# Nanobody mutations against an antibiotic biosynthesis monooxygenase

The target is an antibiotic biosynthesis monooxygenase from the PVC group, possibly a single domain of it.

Target sequence: MICMNIILTVQEDHKIEVVRDLLCEAMRKSRNEPGCERFDVYQSQSNPNEFTMIEHWSSQEALDAHRQAEAYTTIYKPQVIPLVERVGHPVMLLD

Starting nanobody, numbered sequentially along the chain: EVQLVESGGGTVQPGGSLRLSCEVSGTDFSSLDMGWDRQAPGKQRELVATISKLGNIVYADSVKGRFAISRDKDKNTVYLEMNNLKPEDTAVYYCDVDGFSLELGIDFISWGQGTQVTVSS

Predicted complex (target, then binder):
């Protein structure tokens, strides 16, 4: 299982709502992709410009395919990424 | 630091051709997923083409059959061949890369400043 924790910070406050809506759409589409075991997006209540994405992929192949799929290539990369600062962390799930 | 240097934009007549280049430095080129996006005036930025680290290619429907993405690992460069250009292809074209930084231990996405393509009748 490949686990990714991603922190997004919206750079302009008036873009927070647009980014939120785009992330919701990308999340729903990504959940339907082969090998997606978890895809959750959280908005910080204390810092509304901050979002956390929690992703679980069954294999490296599933994650690689995700990066070529509709949600990533038509929503996330072209529309969200220009509006945010991003830090992507490969992580291990602790039991 | 990852750097992307885009070139090859310009003005052409309808039906013309252009070749965009994006030279990538500061990272392991062979480990990258790469692509091109574009943004036309008054429109959202949209996918044009992508090539994965394994060589899998995706095109937007609007450019399929007219554009070709490729890469040259020896030159650390990704290309976009644009043929049969139409006025609706007028946009700023951005090169994008996805990778992992072993030095920083993080996953990253980077893009260039863009290059203008204008197709005028």
């Amino acid at each position: 299982m490949i686990c990714m924790n991603i922190i997004l910070t919206v750079q302009e406050d008036h873009k927070i709502e647009v980014v939120r809506d785009l992330l919701c759409e990308a999340m729903r589409k990504s959940r339907n992709e082969p090998g997606c075991e978890r895809f959750d997006v959280y908005q910080s209540q204390s810092n509304p410009n901050e979002f956390t994405m929690i992703e679980h992929w069954s294999s490296q192949e599933a994650l690689d395919a995700h990066r070529q799929a509709e949600a990533y290539t038509t929503i996330y990369k072209p529309q969200v990424i220009p509006l945010v600062e991003r830090v992507g962390h490969p992580v291990m799930l602790l039991d | 630091e990852v750097q992307l240097v885009e070139s090859g934009g310009g003005t052409v007549q309808p039906g013309g051709s252009l070749r965009l280049s994006c030279e990538v430095s500061g990272t392991d080129f062979s480990s990258l997923d790469m692509g091109w996006d574009r943004q036309a005036p008054g429109k959202q930025r949209e996918l044009v083409a992508t090539i994965s680290k394994l060589g899998n290619i995706v095109y937007a429907d609007s450019v399929k059959g007219r554009f070709a993405i490729s890469r040259d690992k020896d030159k650390n460069t990704v290309y976009l061949e644009m043929n049969n250009l139409k006025p609706e292809d007028t946009a700023v074209y951005y090169c994008d890369v996805d990778g992992f930084s072993l030095e920083l231990g993080i996953d990253f996405i980077s893009w260039g400043q863009g290059t203008q393509v204008t197709v005028s009748s």

All structures and outcomes described here are computed predictions of the binding interface, not measurements.

## Step 1. Position 58

Alanine in place of the binder's Val58, in CDR2, is predicted to diminish binding sharply. Valine only grazes the target's Gln68, and the variant cannot be placed reliably. The shorter side chain may leave too little surface here.

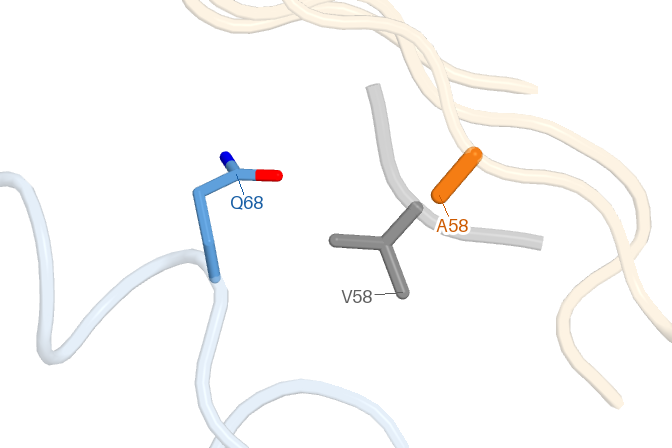
Alanine in place of Val58 near Gln68, with the old side chain gray, the new one orange and target residues blue. Throughout, dashed lines are the polar contacts of just the one model drawn; the text follows the consensus of the predictions, so the two can differ.

## Step 2. Position 107

With lysine in place of the binder's Asp107, in CDR3, predicted affinity is far lower. Aspartate forms salt bridges with the target's Arg67 and Arg86, lies against Met4 and Gly88, and makes backbone hydrogen bonds to Arg86 and Gly88. No dependable binding mode emerges for lysine, whose charge the arginines probably repel.

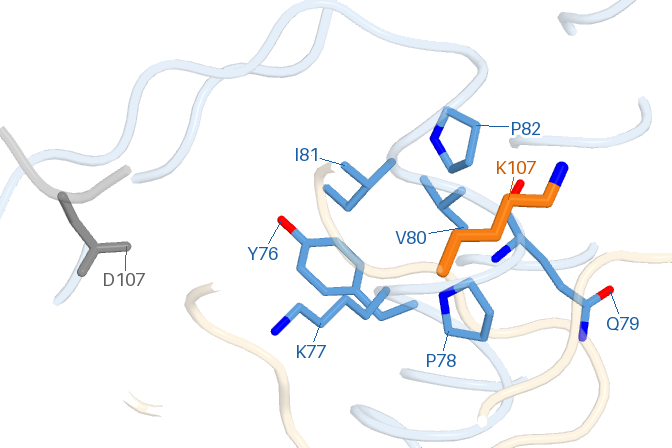
Lysine in place of Asp107, overlaid on the earlier pose, with target residues Tyr76 to Pro82.

## Step 3. Position 97

Tryptophan in place of the binder's Val97, in CDR3, is expected to hurt badly. Valine makes only marginal contact with the target's Lys77, and the variant's placement is uncertain. The bulky ring may disturb the loop between the binder's Asp96 and Asp98, which both engage that lysine.

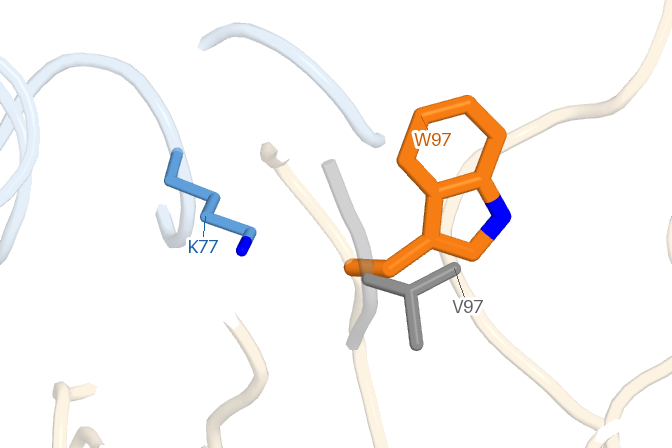
Tryptophan in place of Val97, overlaid on the earlier pose, with the target's Lys77.

## Step 4. Position 108

The modelled interface deteriorates with valine in place of the binder's Phe108, in CDR3. Either residue just brushes the target's Arg86, but the binder's Arg45 and Ser52 lose contact with the target's Pro82 and Gln68, respectively. Phenylalanine may therefore act indirectly, by supporting the loop's shape.

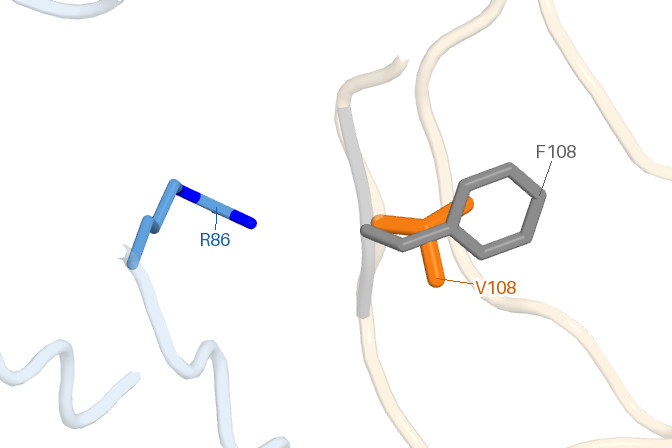
Valine in place of Phe108, with the target's Arg86.

## Step 5. Position 52

Proline in place of the binder's Ser52, in CDR2, is expected to reduce affinity. Serine rests against the target's Gln68, whereas the variant has no well-defined position on the target. Proline's rigid ring may fit poorly where a small polar residue sits comfortably.

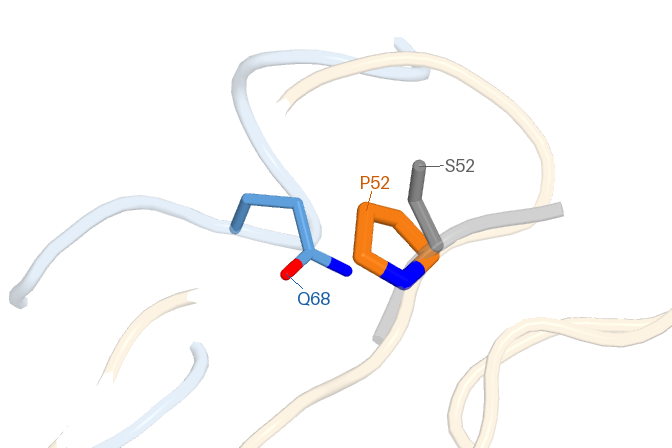
Proline in place of Ser52, overlaid on the earlier pose, with the target's Gln68.

## Step 6. Position 98

Lysine in place of the binder's Asp98, in CDR3, gives much lower predicted affinity. Aspartate forms a salt bridge with the target's Lys77 and a hydrogen bond with Tyr72, resting against both. The variant yields no trustworthy complex, plausibly because attraction to Lys77 becomes repulsion.

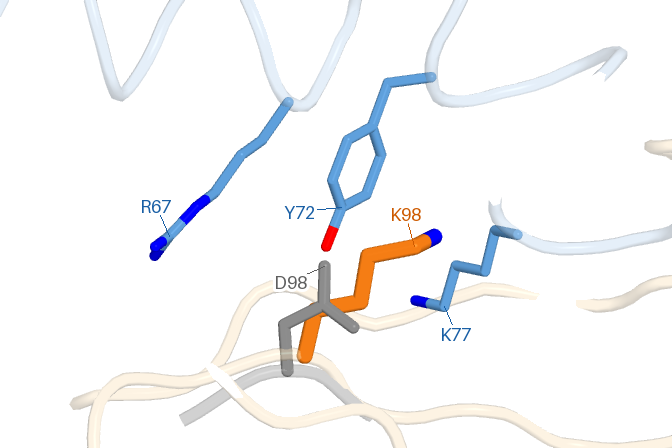
Lysine in place of Asp98, overlaid on the earlier pose, with the target's Arg67, Tyr72 and Lys77.

## Step 7. Position 107

Glycine in place of the binder's Asp107 is expected to hurt. The variant's placement is again uncertain, and glycine has no carboxylate to offer the target's Arg67 and Arg86. The penalty is smaller than with lysine, consistent with removing a favorable charge without introducing a repulsive one.

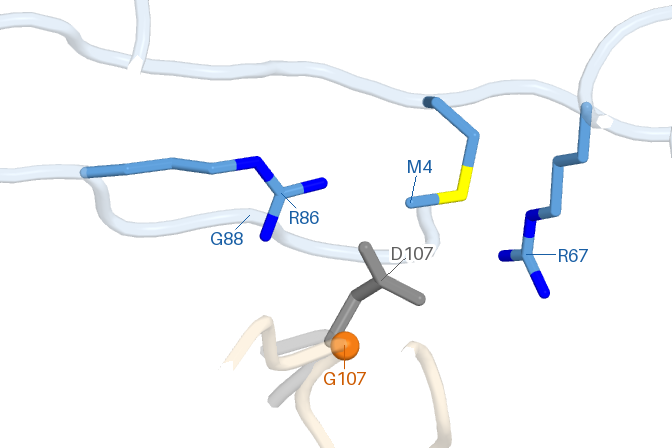
Glycine in place of Asp107, with the target's Met4, Arg67, Arg86 and Gly88.

## Step 8. Position 58

Isoleucine in place of the binder's Val58 is expected to enhance affinity, and this design becomes the running best. A glancing contact with the target's Gln68 becomes real packing, and the binder's Lys53 no longer lies close to the like-charged target residue Arg67. Together with the alanine result, this suggests that added aliphatic bulk helps fill the space beside Gln68.

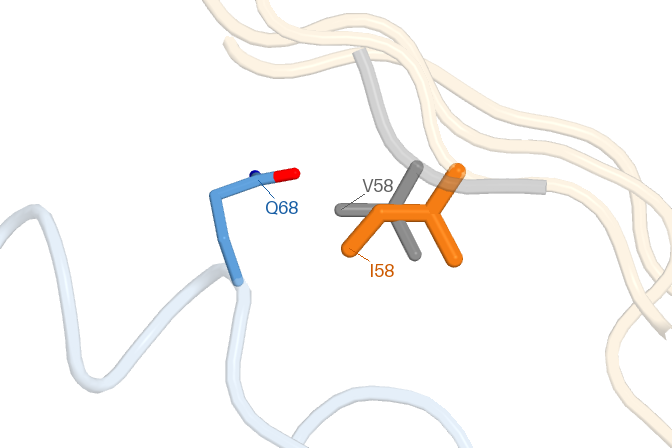
Isoleucine in place of Val58, with the target's Gln68.

## Step 9. Position 52

With arginine in place of the binder's Ser52, predicted affinity is lower than for the running best. Arginine keeps the contact with the target's Gln68 and forms a salt bridge with Asp64, while the binder's Gln44 reaches the target's Gln79. However, the binder's Lys53 loses its own bridge to Asp64, and its Asp98 loses packing against the target's Tyr72. The new ion pair seems merely to displace an existing one.

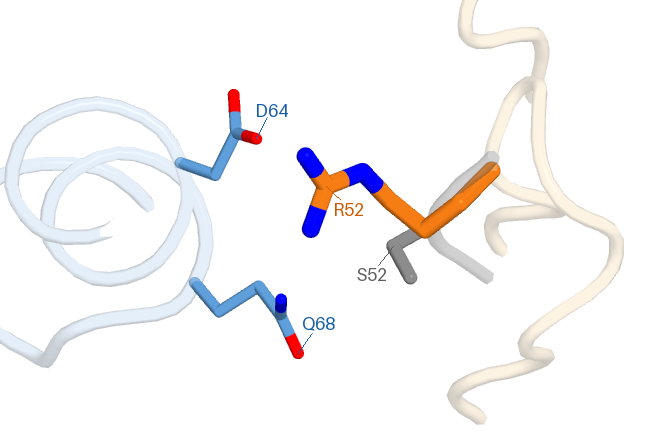
Arginine in place of Ser52, with the target's Asp64 and Gln68.

## Step 10. Position 53

Isoleucine in place of the binder's Lys53, in CDR2, is predicted to diminish binding greatly. The salt bridge to the target's Asp64 gives way to a faint touch. The binder's Ser31 and Asp33 gain polar contacts in the target's Asp64 and Arg67 region, but framework residues Arg45 and Leu47 lose their hold on the target's Pro78, Pro82 and Thr73. The lysine may help set the whole nanobody's orientation.

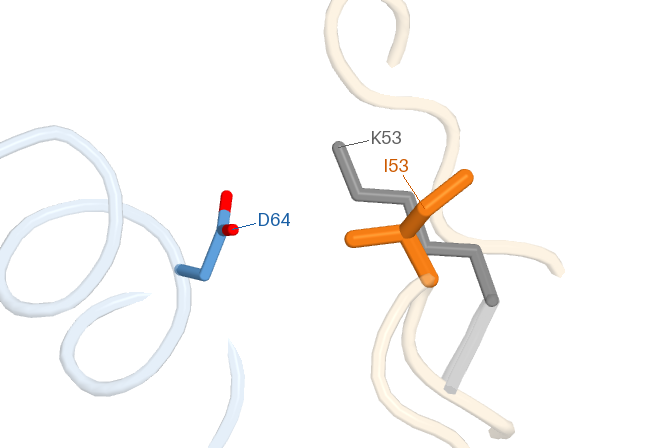
Isoleucine in place of Lys53, with the target's Asp64.

## Step 11. Position 109

Aspartate in place of the binder's Ile109, in CDR3, is expected to reduce affinity. Isoleucine nestles against the target's Ile81 and Arg86; aspartate still meets Ile81 and forms a salt bridge with Arg86. The binder's Asp107, however, loses packing against the target's Gly88 and Pro90. A charge apparently suits this partly hydrophobic site less well.

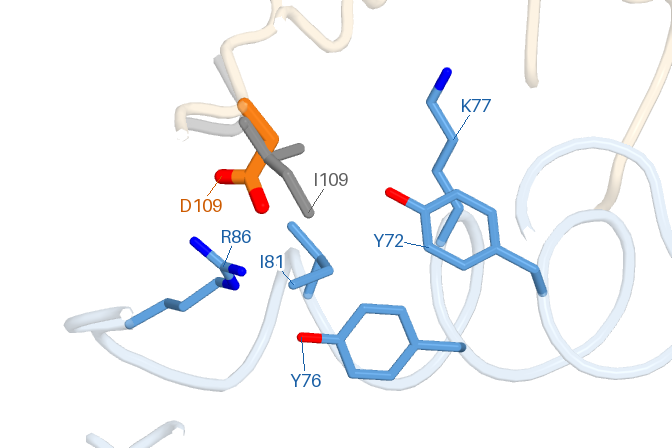
Aspartate in place of Ile109, with target residues including Lys77, Ile81 and Arg86.

## Step 12. Position 109

The modelled interface deteriorates markedly with tryptophan in place of the binder's Ile109. The ring lies against the target's Lys77 and Ile81 but gives up Arg86. Although the binder's Gln44 reaches the target's Gln79, its Leu47, Phe100 and Asp107 lose packing against the target's Thr73, Pro90 and Gly88, respectively. Size appears to matter here as well as hydrophobicity.

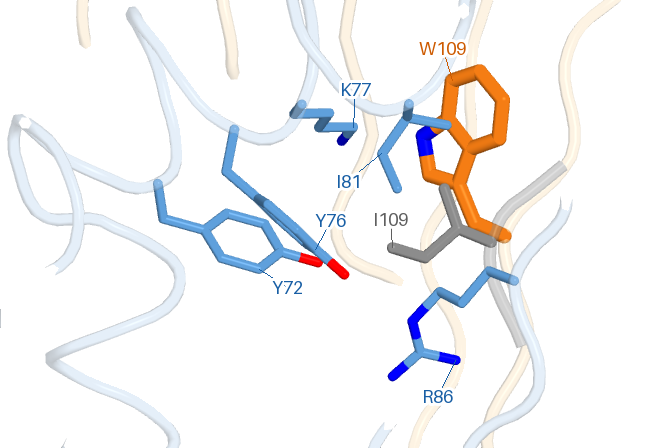
Tryptophan in place of Ile109, with target residues including Lys77, Ile81 and Arg86.

## Step 13. Position 54

Lysine in place of the binder's Leu54, in CDR2, is predicted to boost binding, and it joins Ile58 in the running best. Leucine has no consistent contact with the target, whereas lysine forms a salt bridge with the target's Asp64. Unlike arginine at position 52, it does so without displacing the binder's Lys53, which may explain the gain.

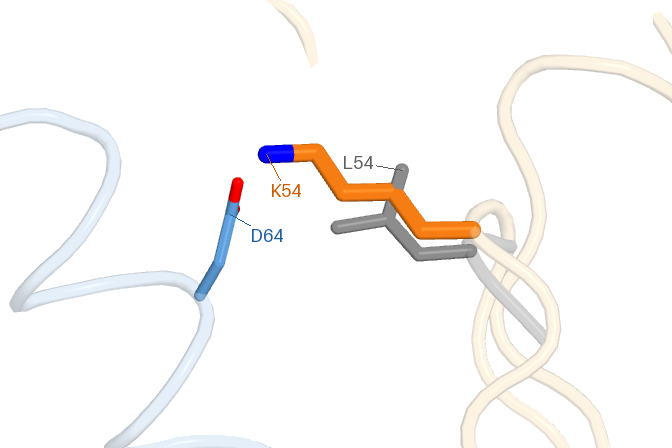
Lysine in place of Leu54, with the target's Asp64.

## Step 14. Position 108

With leucine in place of the binder's Phe108, predicted affinity is far lower. Contact with the target's Arg86 stays marginal, and the binder's Asp107 gains a backbone hydrogen bond to the target's Gly88. Yet the binder's Phe100 pulls away from the target's Met4, Gln60 and Leu63. As with valine, removing the ring seems to unsettle contacts elsewhere.

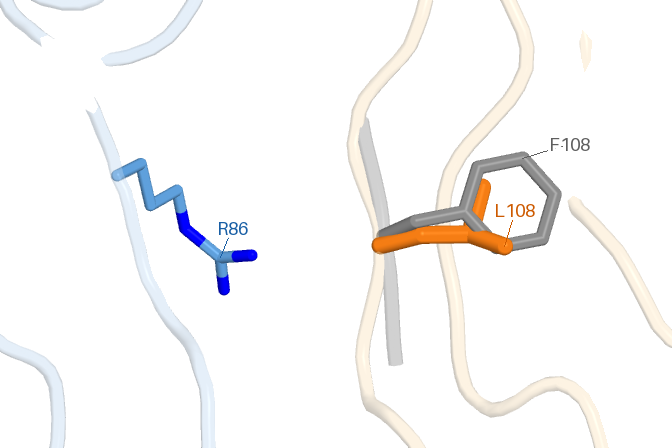
Leucine in place of Phe108, with the target's Arg86.

## Step 15. Position 52

Histidine in place of the binder's Ser52 is expected to hurt. It still lies against the target's Gln68, but the binder's Thr50 loses its hydrogen bond to that residue while its Asn56 gains one. The binder's Gln44 also meets the target's Gln79. These exchanges do not clearly explain the loss, though proline, arginine and histidine together suggest that serine's small size is useful.

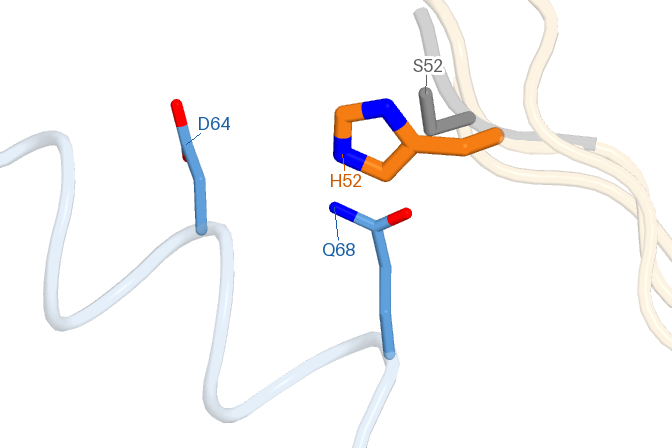
Histidine in place of Ser52, with the target's Asp64 and Gln68.

## Step 16. Position 33

The modelled interface improves with asparagine in place of the binder's Asp33, in CDR1, and the mutation is carried into the running best. Both residues only skim the target's Arg67 and Gln68. Elsewhere, the binder's Phe100 gains packing against the target's Ile2, while its Asp98 loses the hydrogen bond to the target's Tyr72. The contacts give no clear reason why removing this charge helps.

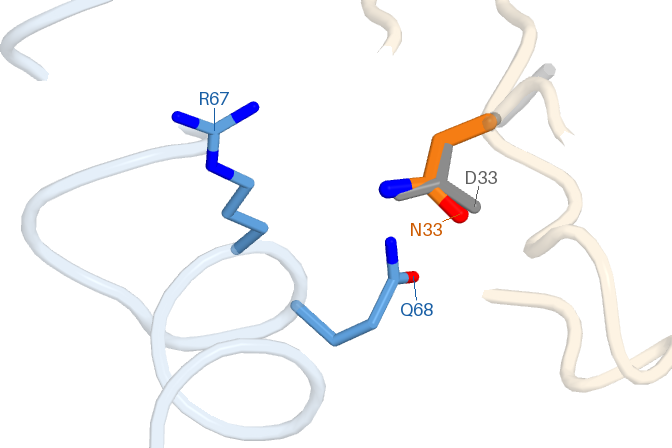
Asparagine in place of Asp33, with the target's Arg67 and Gln68.

## Step 17. Position 108

Leucine in place of the binder's Phe108, now alongside Asn33, is expected to reduce affinity sharply. Contact with the target's Arg86 remains slight. The binder's Asp98 regains its hydrogen bond to the target's Tyr72, and its Asp107 gains contacts with the target's Met4 and Gly88. However, the binder's Phe100 loses the target's Ile2, Met4 and Gln60, again suggesting that Phe108 helps position it.

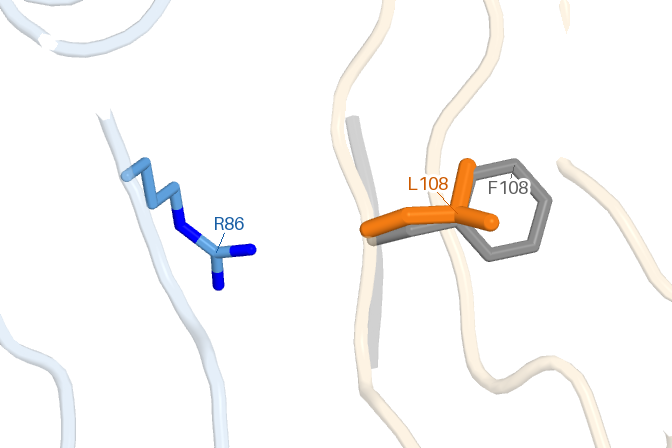
Leucine in place of Phe108 in the Asn33 design, with the target's Arg86.

## Final design and what the target favors

The best design comes from step 16 and carries Asn33, Lys54 and Ile58. Its interface is confidently modelled, and its predicted affinity is far higher than that of the starting nanobody.

Final sequence: EVQLVESGGGTVQPGGSLRLSCEVSGTDFSSLNMGWDRQAPGKQRELVATISKKGNIIYADSVKGRFAISRDKDKNTVYLEMNNLKPEDTAVYYCDVDGFSLELGIDFISWGQGTQVTVSS

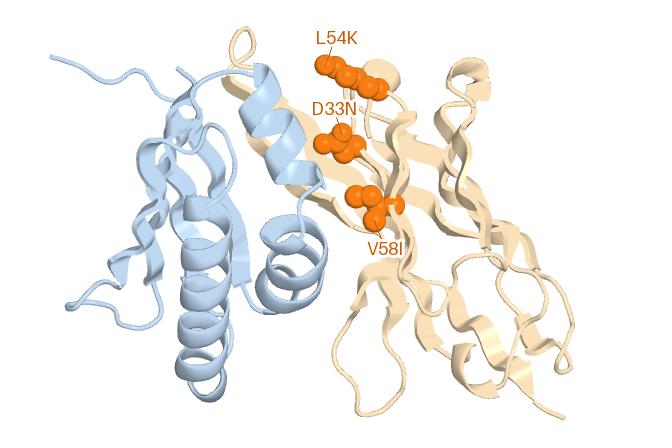
The final complex, with the target pale blue, the binder pale orange and the mutated side chains as orange spheres.

The predictions favor an acidic CDR3 facing the target's Arg67, Lys77 and Arg86, supplied by the binder's Asp96, Asp98 and Asp107. The target's Asp64 calls for positive charge from the binder's Lys53. Lysine is also favored at binder position 54, although its salt bridge is not among the final model's contacts. Beside the target's Gln68, the preferred binder residues are a small serine at 52, isoleucine at 58 and neutral asparagine at 33.

Nonpolar contacts complete the modelled interface. The binder's Phe100 covers the target's Ile2, Met4, Leu63 and Pro90, apparently supported by Phe108, and a medium-sized aliphatic residue at binder position 109 fits against the target's Tyr76, Lys77, Ile81 and Arg86. Framework residues Asp37, Gln44, Arg45, Leu47 and Trp111, none of them mutated here, meet the target between Thr73 and Pro82.

In the binder, the predictions argue against positive charge at 98 or 107, removing the charge at 53 or 107, bulk at 52, 97 or 109, proline at 52, an acid at 109, and smaller side chains at 58 or 108. A new salt bridge appears worthwhile only when the surrounding contacts survive.